Minibinder variants against endoribonuclease YbeY

A lone glutamate stood out in this site on YbeY, an endoribonuclease from Betaproteobacteria. It was the only acidic residue in a patch of loops and helices rich in arginines and nonpolar side chains. The binder was a 63-residue minibinder that faced the patch with two helices.

Target sequence: MAAPGSALAIQRASRARHIPTDRMLRAWARAALGRKANVTLRYVAEAEGQRLNREFRGKDYATNVLTFVYEGGPGLSGDVVICAPVVAREAREQGKEVAAHHAHLLVHGLLHLQGFDHERNAEAERMEARERAILRRLGFGDPY

Starting binder: MDKNYTPEQKRVILIIESLRKTRRAVKEVSRTGKLSDDEYEFLVDIAEKIVEMIVNLMEYFNL

All structures here were computed, and every effect on binding is a prediction drawn from them, not a measurement. Each round made one or two swaps in the current lead, initially the starting binder.

Round 1. L35I changed a binder loop leucine that grazed target R92. The read on this swap was a probable large loss in predicted affinity. No reliable pose emerged, and so faint a contact did not explain why. Branching nearer the backbone may have strained the loop.

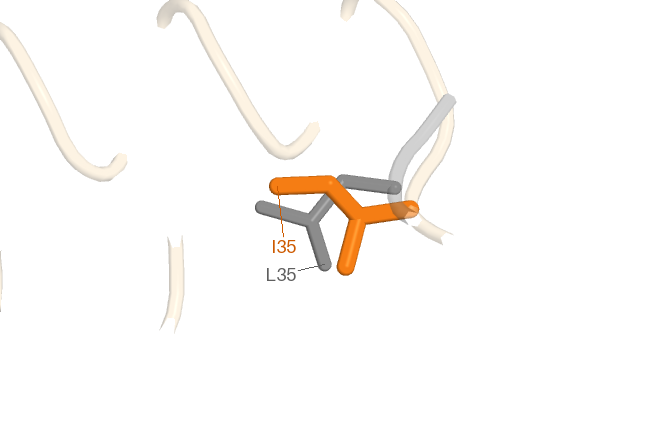
L35I laid onto the earlier pose, with the old side chain gray and the new one orange; target residues, blue elsewhere, are too distant to appear. Here and below, any dashes link polar atoms that lie close in one sampled model; the text counts only contacts that most of the models share.

Round 2. R20Q replaced a helix 1 arginine that rested on target G139. Relative to the current lead, it was predicted to favor complex formation, and it was carried forward. Glutamine stayed against G139 and hydrogen-bonded to its backbone. That bond perhaps outweighed the packing lost between binder R23 and target F140, and between binder K27 and target E97.

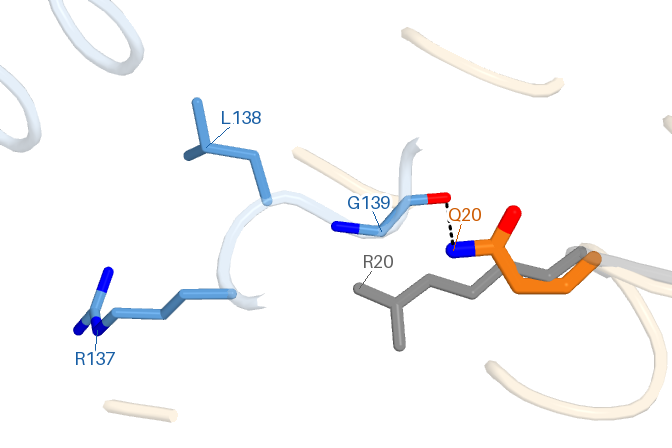
R20Q beside target R137, L138 and G139.

Round 3. E48M and V51K changed helix 2, where E48 touched and hydrogen-bonded to target H18, and V51 sat against target M24, A99 and F140. The pair was flagged for a possible large loss in computed affinity. The complex could not be modelled reliably. Burying lysine among nonpolar residues was a plausible cause, though this round did not separate the swaps.

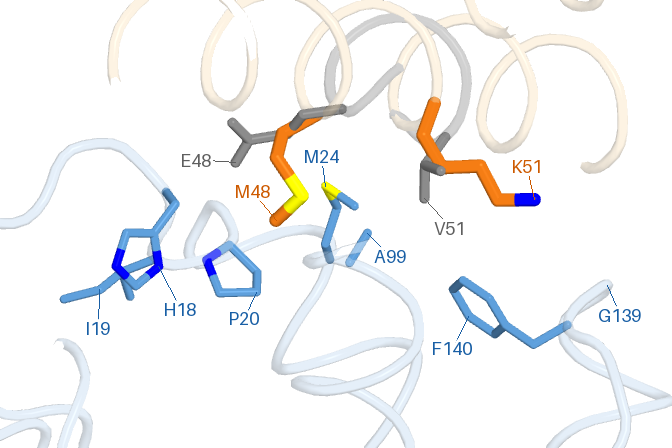
E48M and V51K with target H18, P20, M24, A99 and F140.

Round 4. L35W in the loop and M58E in helix 2 replaced residues that only brushed target R92 and R137, respectively. In the screen, they were predicted to weaken binding greatly. No dependable pose remained. The old contacts explained little, and either swap might have disturbed the binder's own packing.

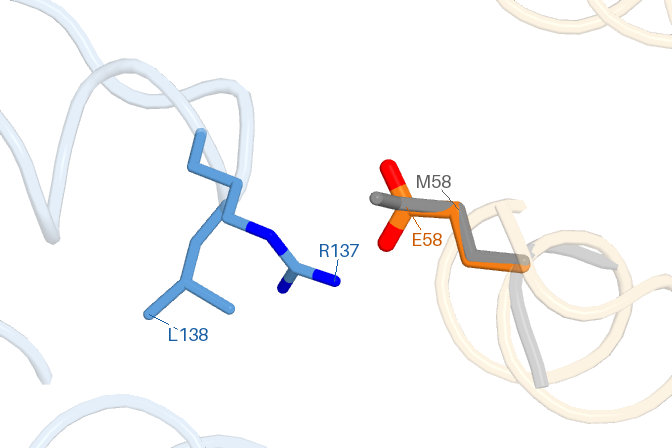
M58E laid onto the earlier pose, near target R137 and L138.

Round 5. E17R reversed the charge of a helix 1 residue with no lasting target contact. The computed read was a probable steep drop in affinity. Arginine made no lasting contact either, leaving the result unexplained, although extra positive charge might suit this basic site poorly.

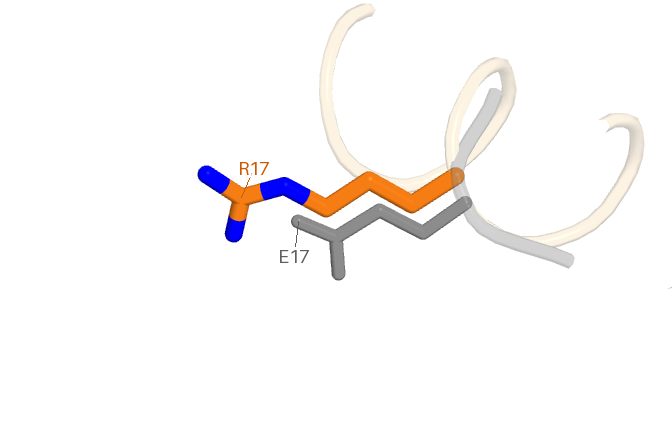
E17R, with no target residue near enough to draw.

Round 6. R23L and Y40D altered both helices. Binder R23 lay against target E97, formed a salt bridge with it and hydrogen-bonded to the target G139 backbone, while Y40 leaned on target R92. Compared with the current lead, the modelled pair seemed to disfavor complex formation strongly. The binder could not be placed with confidence, possibly from losing either residue's interactions.

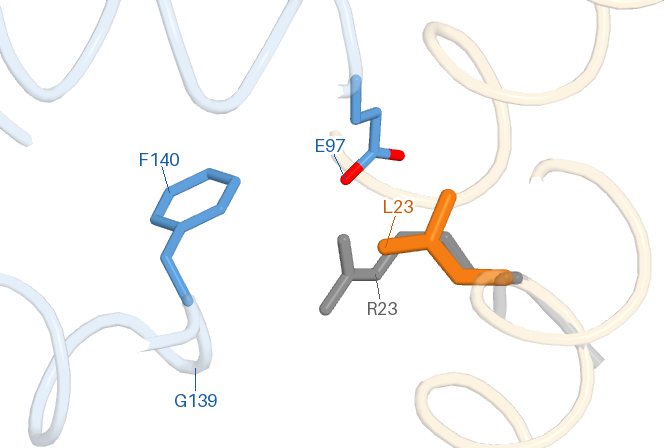
R23L laid onto the earlier pose, with target E97, G139 and F140.

Round 7. E41A trimmed a helix 2 glutamate that formed a salt bridge with target R17 and a hydrogen bond with target H18. The prediction flagged a possible affinity loss. Alanine hardly reached either residue, and binder E48 also lost its hydrogen bond to H18, suggesting that E41 supported a small polar network.

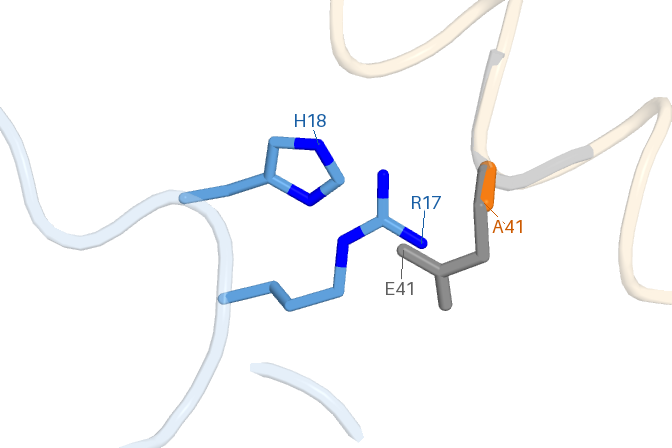
E41A with target R17 and H18.

Round 8. R31L in helix 1 and E52P in helix 2 replaced an arginine that skimmed target G95 and a glutamate that rested on target M24. The screen predicted much weaker binding. No trustworthy pose was found. Proline, which interrupts a helix's backbone hydrogen bonds, was the likelier cause, but neither swap was tried alone.

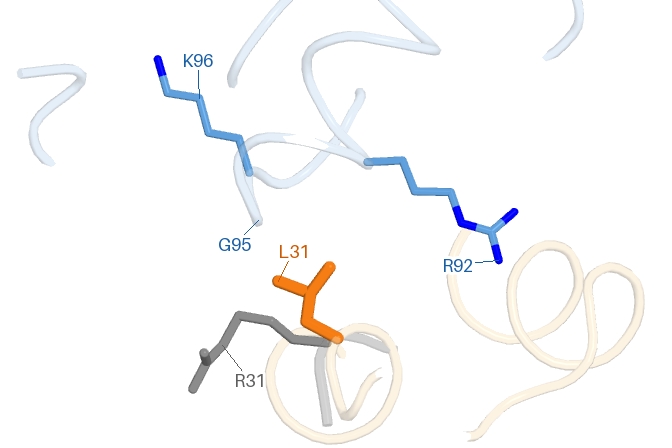
R31L near target R92, G95 and K96.

Round 9. E41L and V44L put leucines on neighboring turns of helix 2. E41 had engaged target R17 and H18, and V44 had fitted against target H18 and V98. The read was probably a large fall in predicted affinity. The binder's placement became uncertain, perhaps because lost polar bonds combined with crowding at position 44.

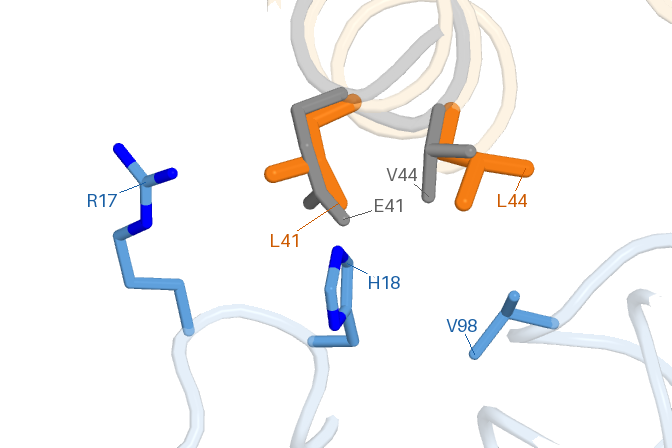
E41L and V44L with target R17, H18 and V98.

Round 10. V51M and E52D changed adjacent helix 2 residues that both touched target M24, with V51 also meeting target A99 and F140. Against the current lead, they were expected to disfavor complex formation heavily. Modelling gave no settled pose. Methionine may have been too long, or aspartate too short and too poor a helix former.

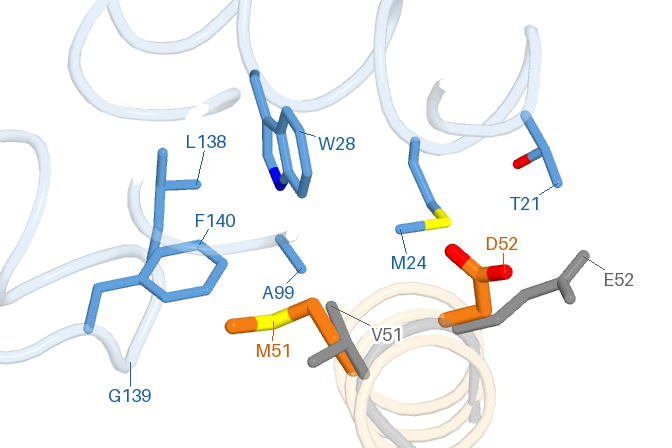
V51M and E52D laid onto the earlier pose, with target M24, W28, A99 and F140.

Round 11. V55N replaced a helix 2 valine lying against target M24. It drew a flag for a possible large loss in modelled affinity. No reliable complex emerged. A polar amide was presumably a poor partner for the greasy methionine side chain.

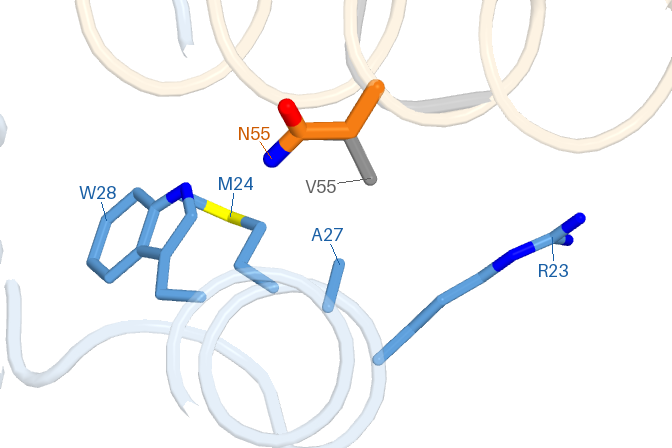
V55N laid onto the earlier pose, with target R23, M24, A27 and W28.

Round 12. R23V removed the helix 1 arginine that linked target E97 and the G139 backbone. In the screen, it was predicted to weaken binding sharply. Valine held no steady target contact and the binder adopted a different pose, suggesting that arginine had helped fix its orientation.

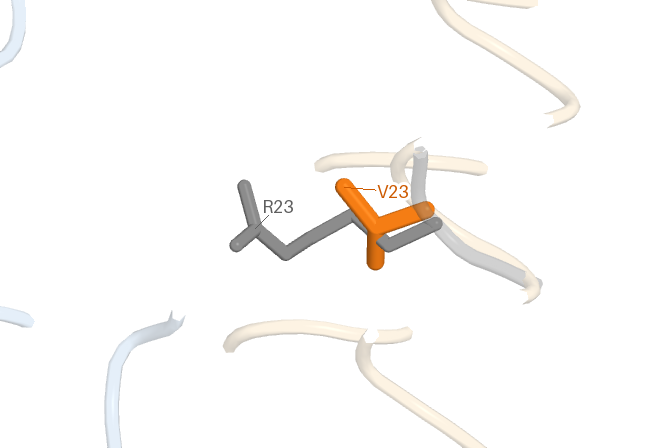
R23V with the old binder laid onto the new pose, and no target residue near enough to draw.

Round 13. E41I exchanged the helix 2 glutamate bonded to target R17 and H18 for a branched hydrocarbon. The computed read was a probable loss in affinity. Isoleucine packed against both residues, but binder E48 again lost its hydrogen bond to H18. Packing apparently could not replace the carboxylate's polar bonds.

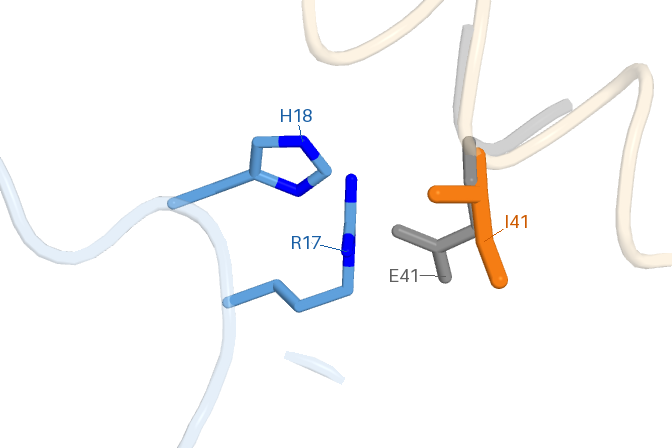
E41I with target R17 and H18.

Round 14. R23L, now alone, replaced the binder arginine that engaged target E97 and G139. Relative to the current lead, it was predicted to disfavor complex formation strongly. There was no dependable pose, likely because leucine's side chain offered neither charge nor hydrogen bonds. Y40D was therefore not needed for a loss like that of round 6.

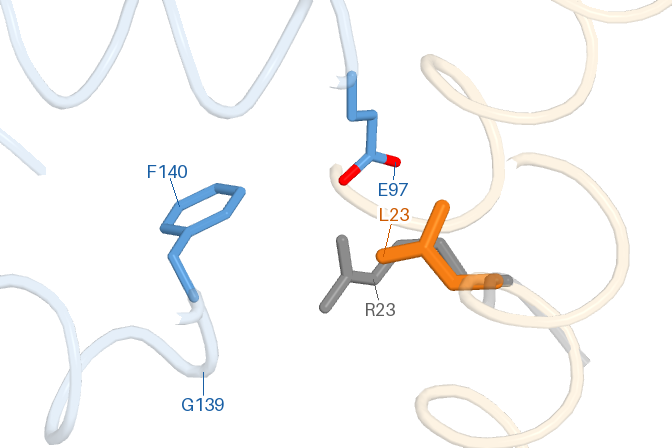
R23L alone, laid onto the earlier pose beside target E97, G139 and F140.

Round 15. E52Y and E59W put aromatics on helix 2, where E52 touched target M24 and E59 formed salt bridges with target R23 and R30. The flag was for a possible large loss in predicted affinity. The pose was left in doubt. Lost charge pairing or added bulk could have been responsible, and the swaps were not separated.

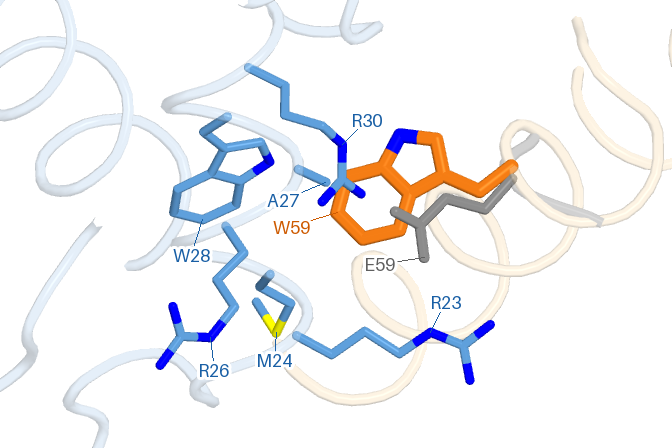
E59W laid onto the earlier pose, with target R23, M24, A27 and R30.

Round 16. V51R replaced the helix 2 valine nestled among target M24, A99 and F140. The screen predicted far weaker binding. No convincing placement was found. Together with the lysine and methionine variants, both tried with a second swap, this suggested a space suited to a small nonpolar residue.

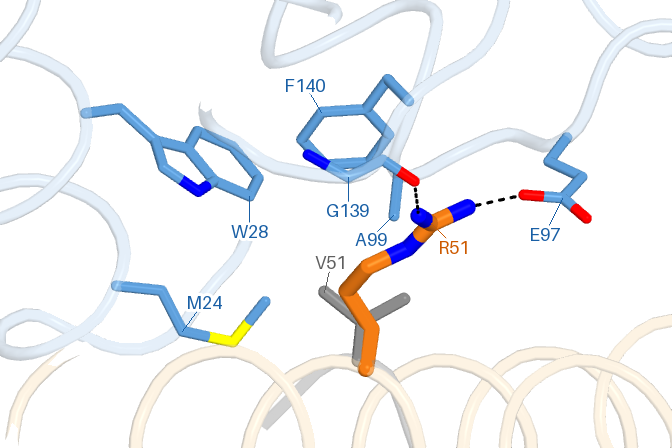
V51R with target M24, W28, E97, A99 and F140.

Round 17. R23K kept the positive charge at the helix 1 position that engaged target E97 and G139. The read from the models was probably a loss in affinity. Lysine retained the packing and salt bridge with E97 but lacked the backbone hydrogen bond to G139. The setback was smaller than with valine or leucine, so charge seemed to do part of the job, while arginine's broad guanidinium group reached both partners.

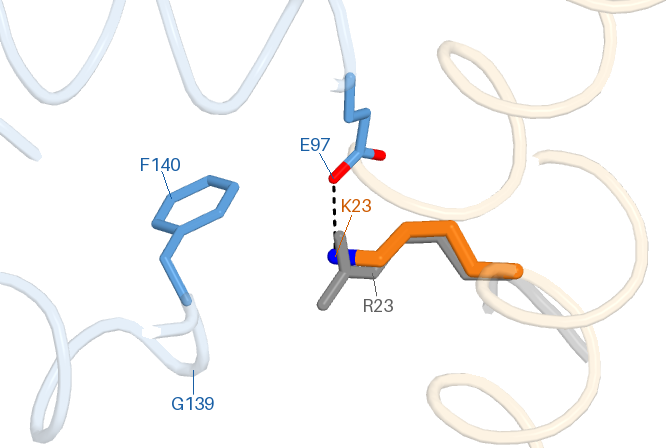
R23K with target E97, G139 and F140.

Round 18. K27H replaced a helix 1 lysine in glancing contact with target G95 and E97. Relative to the current lead, it seemed to favor the modelled complex, and it was kept alongside R20Q. Histidine hydrogen-bonded to the backbone of target G95 and E97 and lay against K96 and E97, while binder R23 regained its packing on target F140. The compact ring probably fitted this loop more closely than flexible lysine.

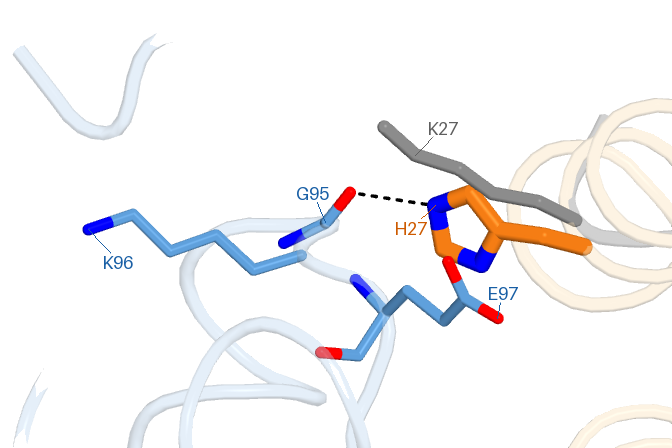
K27H with target G95, K96 and E97.

Round 19. E48M and M58T changed helix 2, where E48 touched and hydrogen-bonded to target H18 and M58 grazed target R137. The pair was flagged for a possible gain in predicted affinity and was carried forward. M48 spread across target H18, P20, V98 and A99, whereas T58 made no lasting contact. Target H18 also gained a backbone hydrogen bond with binder E41 and packing from binder D45. Binder V51 gained packing on target A99, while binder Q20 lost its packing on target G139. Fuller nonpolar coverage was a plausible reason, though neither swap was isolated. The result also pointed to V51K as the likelier problem in round 3.

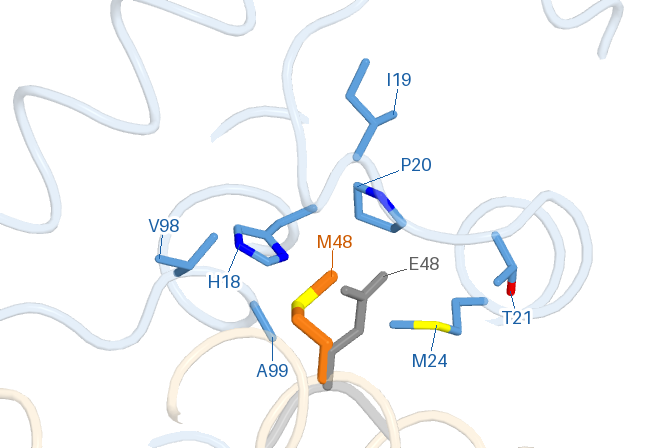
E48M with target H18, P20, M24, V98 and A99.

The best design overall came from round 19 and carried R20Q, K27H, E48M and M58T. It was predicted to bind far better than the start, with a confidently modelled interface.

Final binder: MDKNYTPEQKRVILIIESLQKTRRAVHEVSRTGKLSDDEYEFLVDIAMKIVEMIVNLTEYFNL

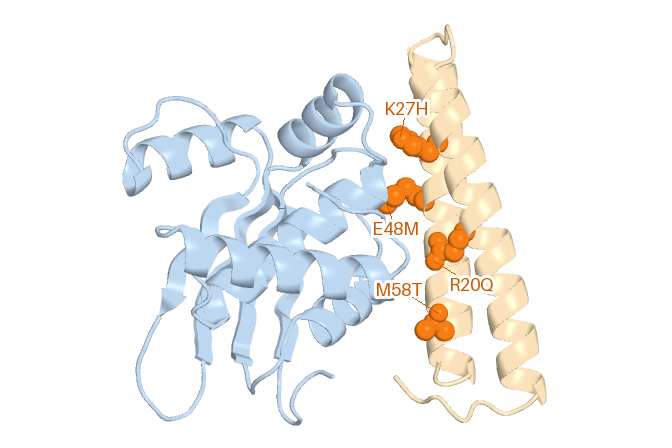
The whole final complex, with the target pale blue, the binder pale orange and side chains that differ from the start as orange spheres.

On binder helix 1, the predictions favored side chains that hydrogen-bonded to the target's loop backbone. These were arginine at 23, spanning target E97 and G139, histidine at 27 beside target G95 to E97, and glutamine at 20, although its contact did not persist in the final interface.

On helix 2, they favored a nonpolar center with acidic flanks. Binder V44, M48, V51 and V55 covered target H18, P20, M24, V98, A99 and F140. At one end, binder E41 bonded to target H18, and binder D37 and Y40 met target R92. At the other, binder E59 paired with target R23 and R30. Of these flanking positions, only 41 was tested alone.

The predictions argued against replacing binder R23, making position 41 nonpolar, or putting long or charged residues at 51 or a polar one at 55. Proline within helix 2 was also suspect, and binder E17 and L35 were sensitive to change despite having little or no contact with the target.